The target is a bacterial inorganic pyrophosphatase, the enzyme that splits pyrophosphate into phosphate. The site is a patch of strands and loops with a helix at its edge, rich in acidic side chains and dotted with basic ones.

Target sequence: MSNSLVVEALIEIPTGSQNKYEFDKEAGRFKLDRVLFSPMHYPTEYGYIENTLAEDGDPLDVLVLTTFPTFPGCVIDARVIGVLIMTDDKGKDEKLLAVPTEDPRFKEVHSLDDVAPHVLKEIAHFFQVYKDLENKKVSIEGWQGVDVAARLIEECKARYQKQ

The starting design is a helical minibinder of 83 residues: SEEEEDLKIAKKIYEDMEDYIQGYGPGKIRILRRYKRLYGLDVKFLKRVMRAIKEGKMSEAEAVEALRKAVKEAREARRRARQ

Structure prediction before any mutation:
Amino acid sequence: MSNSLVVEALIEIPTGSQNKYEFDKEAGRFKLDRVLFSPMHYPTEYGYIENTLAEDGDPLDVLVLTTFPTFPGCVIDARVIGVLIMTDDKGKDEKLLAVPTEDPRFKEVHSLDDVAPHVLKEIAHFFQVYKDLENKKVSIEGWQGVDVAARLIEECKARYQKQ
Amino acid sequence: SEEEEDLKIAKKIYEDMEDYIQGYGPGKIRILRRYKRLYGLDVKFLKRVMRAIKEGKMSEAEAVEALRKAVKEAREARRRARQ
Repeated sequence: MSNSLVVEALIEIPTGSQNKYEFDKEAGRFKLDRVLFSPMHYPTEYGYIENTLAEDGDPLDVLVLTTFPTFPGCVIDARVIGVLIMTDDKGKDEKLLAVPTEDPRFKEVHSLDDVAPHVLKEIAHFFQVYKDLENKKVSIEGWQGVDVAARLIEECKARYQKQ
Repeated sequence: SEEEEDLKIAKKIYEDMEDYIQGYGPGKIRILRRYKRLYGLDVKFLKRVMRAIKEGKMSEAEAVEALRKAVKEAREARRRARQ
């Protein structure tokens, strides 16, 4: 079996938050971008992988399942277990799913098959509902495994380096 | 054509700005960073356009045209730097 795929996730929005935080790299600090306009709460930690570049010009997003919520700016060493793929009118929107490498409660979680299916449904539903409020048509293509996630990570790292 | 592509890019930027103003989509910092990275656009300029749309001082047509001109100028500046 190949080695586990580990990334460093920079968390912007902790689990359960209605606050949408963003890191302002030029100011060197976090900013409250807004409180979500709907009573929706993030189902996971939400952040990104530094030094990556997706096709849309953003860094690659990562969702991390944790035992307790963290805080904006927390860095988590996380094992990637899959990727959520959604398509809207602006193209694909990919979000990695990962678990902390340093929490023994997730020691046995290596793939999407190791996560309760309802958890995966809740995550996908959150982003679907968020897009519905934008009056945008979204196709949830679903969850893809570690091999797809690994390829996406390498593509985004390579794109970043070519800048 | 390059002019058609500039217009498409300008419309995408405008849509992100309008979504943000309506309380949806990516946040303000992500929008500014995205279009600086993709097209080399000036962050101060993008902030001015967003504010003008929010305050009702620019129509959609005016904003798209301003963005289109900025996209074109940025493309031409990159071309000049390669020569």

All structures and outcomes here come from comparing computed models, and none is measured. Each trial mutates the incumbent, the best design so far. Residues belong to the binder unless marked as the target's.

## Trial 1: positions 15 and 33

Glu15Ser/Arg33Gln is predicted to be beneficial and becomes the incumbent. On helix 1, Ser15 hydrogen-bonds to target Lys90, which the glutamate only grazed. On helix 2, position 33 trades a glancing contact with target Tyr48 for light ones along target Phe23 to Glu26. Either mutation could account for the gain.

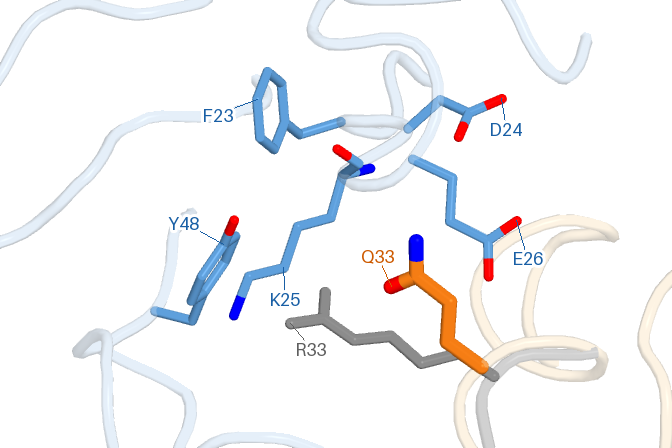
Arg33Gln, with the old side chain gray, the new one orange, and target Phe23 to Glu26 and Tyr48 blue. Dashes in these pictures mark polar contacts in a single prediction; only those that persist from model to model count as bonds in the text.

## Trial 2: positions 16 and 28

Asp16Tyr/Lys28Glu is carried forward, as it is predicted to be beneficial. Tyr16 gives up a salt bridge to target Lys90 but still rests against it. On helix 2, Glu28 keeps the backbone hydrogen bond to target Asp33 and pairs with target Lys31, suggesting that an acid suits this spot.

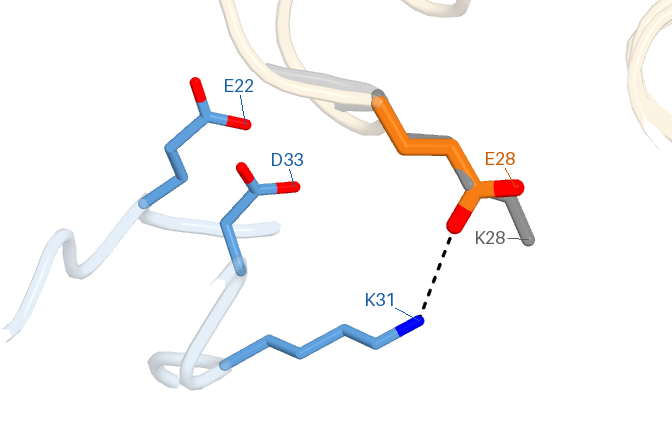
Lys28Glu beside target Glu22, Lys31 and Asp33.

## Trial 3: positions 27 and 37

Gly27Arg/Arg37Thr is predicted to be strongly deleterious, and the binder cannot be placed reliably. In the incumbent, loop residue Gly27 makes a backbone hydrogen bond to target Glu22, while Arg37 reaches target Leu53 and Gly57. There may be no room for arginine in the loop, though losing Arg37 could also matter.

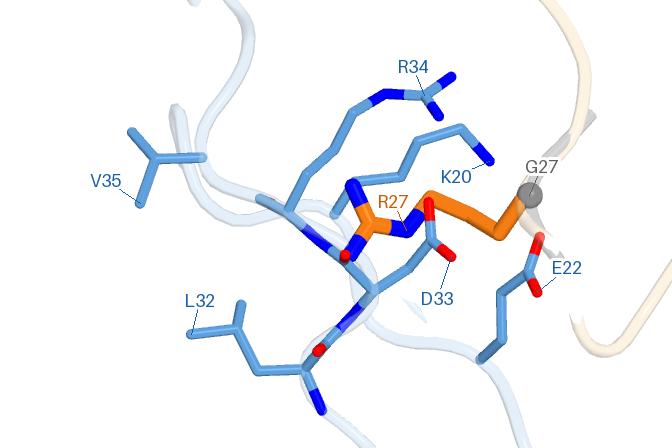
Gly27Arg overlaid on the incumbent's pose, near target Glu22, Asp33 and Arg34.

## Trial 4: positions 16, 24, 26 and 33

For Tyr16Glu/Tyr24Arg/Pro26Arg/Gln33Arg, the predicted effect is severely deleterious. All three arginines form salt bridges, variously with target Glu134, Asp56 and Asp58, but Lys12, Gly23 and Gly25 each lose a hydrogen bond. The new charge pairs may not make up for a less well seated loop.

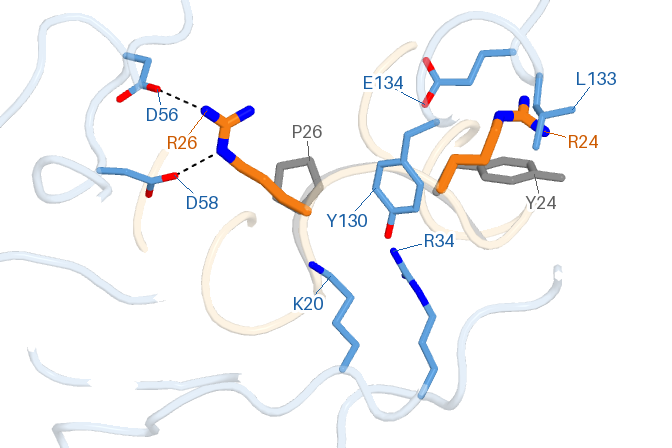
Tyr24Arg and Pro26Arg with target Arg34, Asp56, Asp58 and Glu134.

## Trial 5: positions 15 and 23

Ser15Thr/Gly23Ala is predicted to be highly deleterious, with two added methyl groups leaving no credible binding mode. Ser15 had bonded to target Lys90, and Gly23 through its backbone to target Arg34. The loop may need a conformation that favors glycine, but the threonine cannot be excluded.

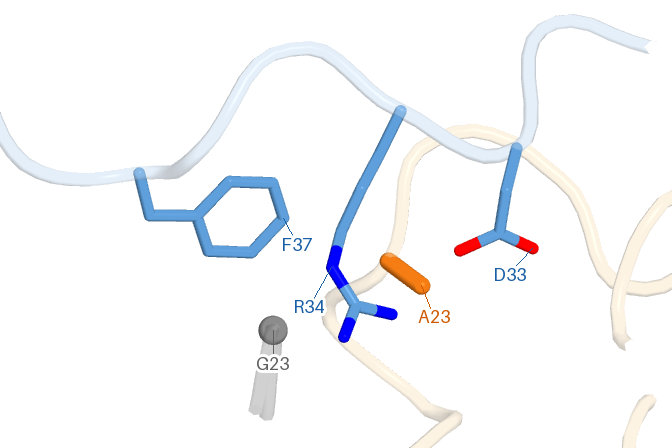
Gly23Ala superposed on the incumbent's pose, with target Asp33, Arg34 and Phe37.

## Trial 6: positions 21, 22, 24 and 43

Ile21Val/Gln22Val/Tyr24Arg/Val43Thr, predicted to be beneficial, takes over as incumbent. Arg24 retains the tyrosine's packing against target Leu133 and Glu134 and adds a hydrogen bond to the backbone of that leucine. The valines only brush target Phe37, and Thr43 on helix 3 makes no lasting contact. Arg24 is thus tolerable in this company, despite trial 4.

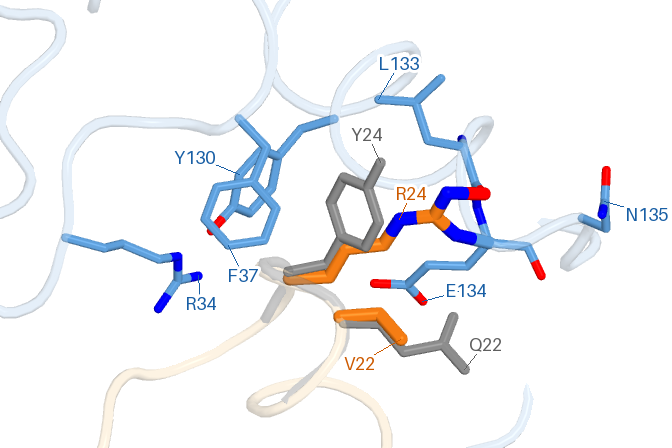
Tyr24Arg and Gln22Val near target Phe37, Leu133 and Glu134.

## Trial 7: positions 20 and 32

Together, Tyr20Gln/Leu32Ala are predicted to be beneficial, and both are kept. Their own contacts do not explain it: Gln20 skims target Asp33, and position 32 has no steady partner before or after. Elsewhere Thr43 engages target Glu26 and binder Arg34 packs against target Asp58, while Ser15 loses its hydrogen bond.

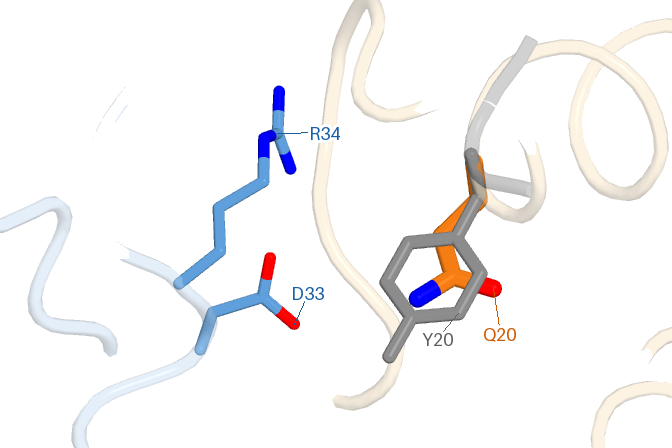
Tyr20Gln beside target Asp33 and Arg34.

## Trial 8: positions 33 and 36

The prediction for Gln33Met/Lys36Met is strongly deleterious. Methionine can replace neither Gln33's hydrogen bond to the target Lys25 backbone nor Lys36's salt bridge to target Glu26. The binder shifts and Arg30 loses target Glu12, so these polar contacts may help position helix 2.

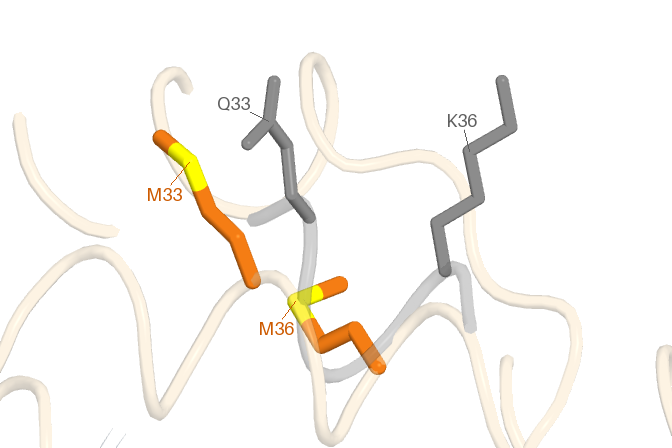
Gln33Met and Lys36Met, with the old binder overlaid on the new pose.

## Trial 9: positions 15, 16, 20 and 22

Ser15Glu/Tyr16Glu/Gln20Tyr/Val22Lys is predicted to be deleterious. Neither glutamate forms a salt bridge with target Lys90, and Tyr16's packing is lost. Positions 20 and 22 remain marginal, while Arg24 drops the salt bridge it makes with target Glu134 in the incumbent. A nearby opposite charge does not guarantee a pair.

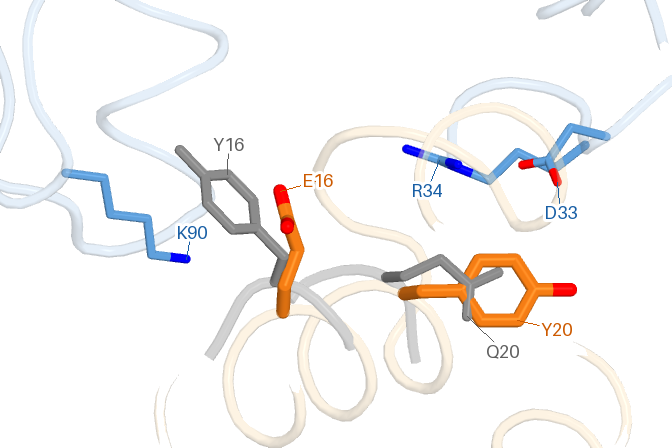
Tyr16Glu and Gln20Tyr with target Asp33, Arg34 and Lys90.

## Trial 10: positions 15 and 25

A deleterious effect is predicted for Ser15Glu/Gly25Ser. Ser25 leans on target Tyr130 but lacks the glycine's backbone hydrogen bond to target Arg34, and Arg24 stops packing against target Glu134. Position 15 stays peripheral, making the loop the likelier cause.

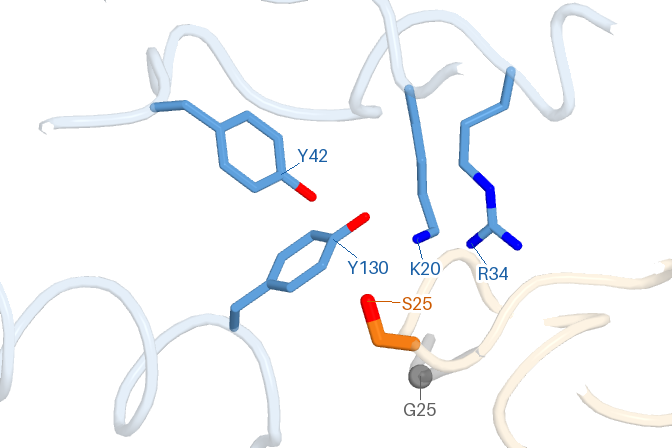
Gly25Ser among target Lys20, Arg34, Tyr42 and Tyr130.

## Trial 11: positions 26 and 27

Pro26Glu/Gly27Arg is predicted to be severely deleterious, yielding no dependable complex. The loop loses both a rigid proline and the glycine that bonded to target Glu22. This repeats trial 3 with a different partner mutation, which points toward Gly27Arg without isolating it.

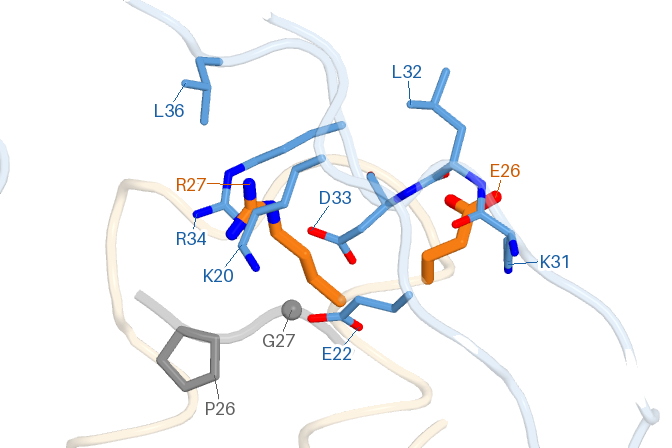
Pro26Glu and Gly27Arg laid over the incumbent's pose, near target Lys20, Glu22 and Arg34.

## Trial 12: positions 24 and 29

With Arg24His/Ile29Lys, the result is predicted to be strongly deleterious. His24 packs against target Glu134 without the salt bridge. Lys29 gains one with target Asp24, but residues 28 to 30 lose their backbone hydrogen bonds to target Asp33 and Glu22, plausibly loosening the start of helix 2.

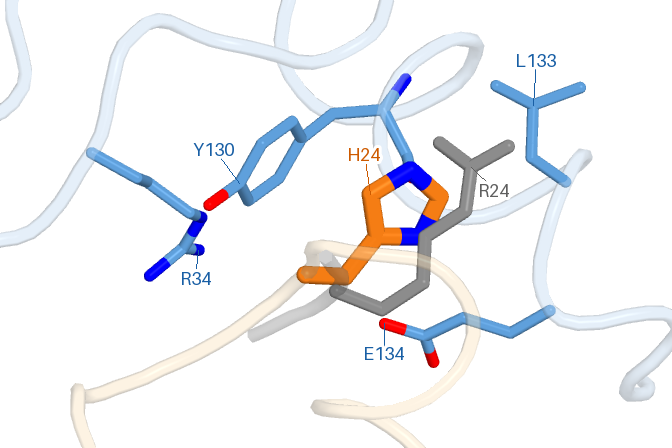
Arg24His with target Arg34, Tyr130, Leu133 and Glu134.

## Trial 13: positions 24 and 25

Arg24Lys/Gly25Ser is predicted to be deleterious. Lys24 preserves the salt bridge to target Glu134 but not the packing, and the backbone bond to target Arg34 passes from position 25 to 24. Ser25 even hydrogen-bonds to target Tyr130, so the contacts offer no clear explanation, although both Ser25 variants fall behind.

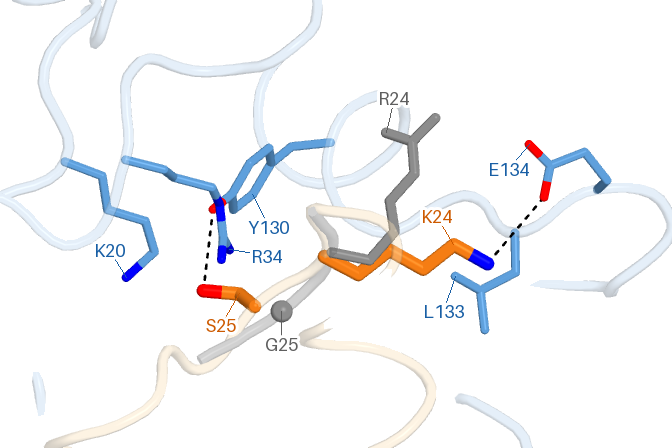
Arg24Lys and Gly25Ser near target Arg34, Tyr130 and Glu134.

## Trial 14: positions 12, 24, 30 and 34

Lys12Glu/Arg24Val/Arg30Glu/Arg34Lys has a highly deleterious predicted effect. Arg30 had bridged target Glu12, Asp58 and Asp61, whereas Glu30 sits near target Glu22 and Asp58 and is probably repelled. The other mutations cost a hydrogen bond to target Lys90 and salt bridges to target Glu134 and Asp56, so the damage may be shared.

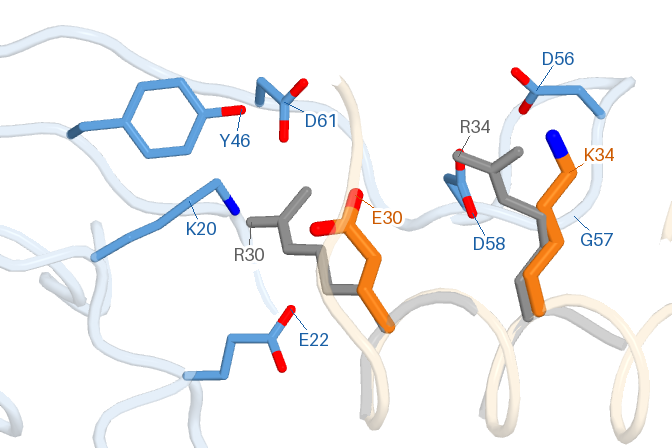
Arg30Glu and Arg34Lys facing target Glu22, Asp56, Asp58 and Asp61.

## Trial 15: positions 29 and 38

Ile29Asn/Leu38Phe is predicted to be strongly deleterious. Asn29 adds a hydrogen bond to the target Glu22 backbone but gives up packing against target Lys31. Phe38 extends to target Asp56, while Arg24, Gln33 and Arg34 each lose a contact. Alongside trial 12, this suggests that position 29 prefers a hydrophobic side chain.

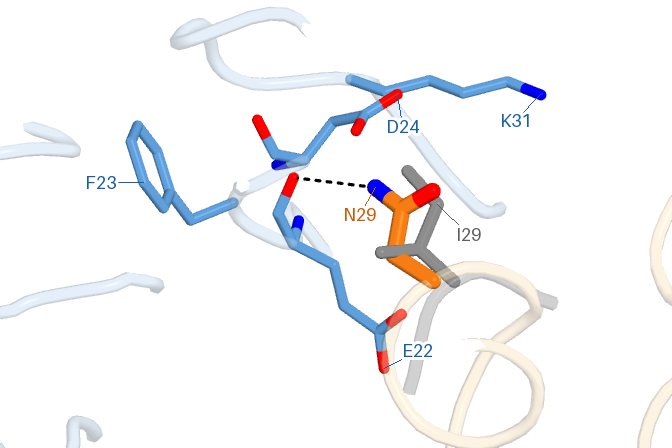
Ile29Asn against target Glu22, Phe23, Asp24 and Lys31.

## Trial 16: positions 16 and 30

Tyr16Glu/Arg30Asp is predicted to be severely deleterious, and no trustworthy placement emerges. In the incumbent's pose, Asp30 would face the target carboxylates that the arginine paired with. Repulsion fits both this result and trial 14, though removing Tyr16 may contribute.

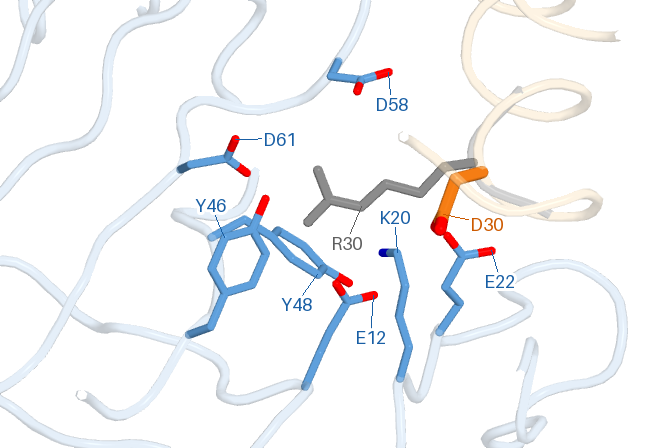
Arg30Asp superposed on the incumbent's pose, with target Glu12, Glu22, Asp58 and Asp61.

## The final design and what the target wants

The best design is the incumbent from trial 7, combining the mutations of trials 1, 2, 6 and 7. It is predicted to be far better than the start, with a confidently modelled interface.

Final sequence: SEEEEDLKIAKKIYSYMEDQVVGRGPGEIRIAQRYKRLYGLDTKFLKRVMRAIKEGKMSEAEAVEALRKAVKEAREARRRARQ

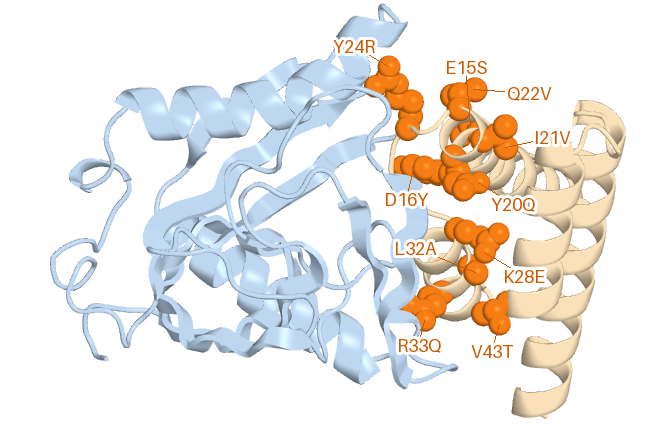
The final complex, with the target pale blue, the binder pale orange, and side chains that differ from the start as orange spheres.

Mutations always came in groups, so preferences at single positions are inferences. The predictions favor a basic face on helix 2, with Arg30 among target Glu12, Asp58 and Asp61, and Arg34 and Arg37 along the target loop around Asp58. On the same helix they favor an acid at 28 for target Lys31, hydrophobic Ile29 against target Asp24 and Lys31, and polar Gln33 and Lys36 for target Lys25 and Glu26.

In the preceding loop they favor glycines at 23, 25 and 27, whose backbones bond to target Arg34 and Glu22, with Arg24 against target Glu134. At the edges, Lys12, Tyr16 and Asp19 gather around target Lys90, while Thr43 and Lys47 meet target Glu26 and Asp24.

The models argue against acids at 15, 16 or 30, larger residues in place of the loop glycines, polar residues at 29, and methionines at 33 and 36 together. They also disfavor variants that gain salt bridges while losing backbone hydrogen bonds.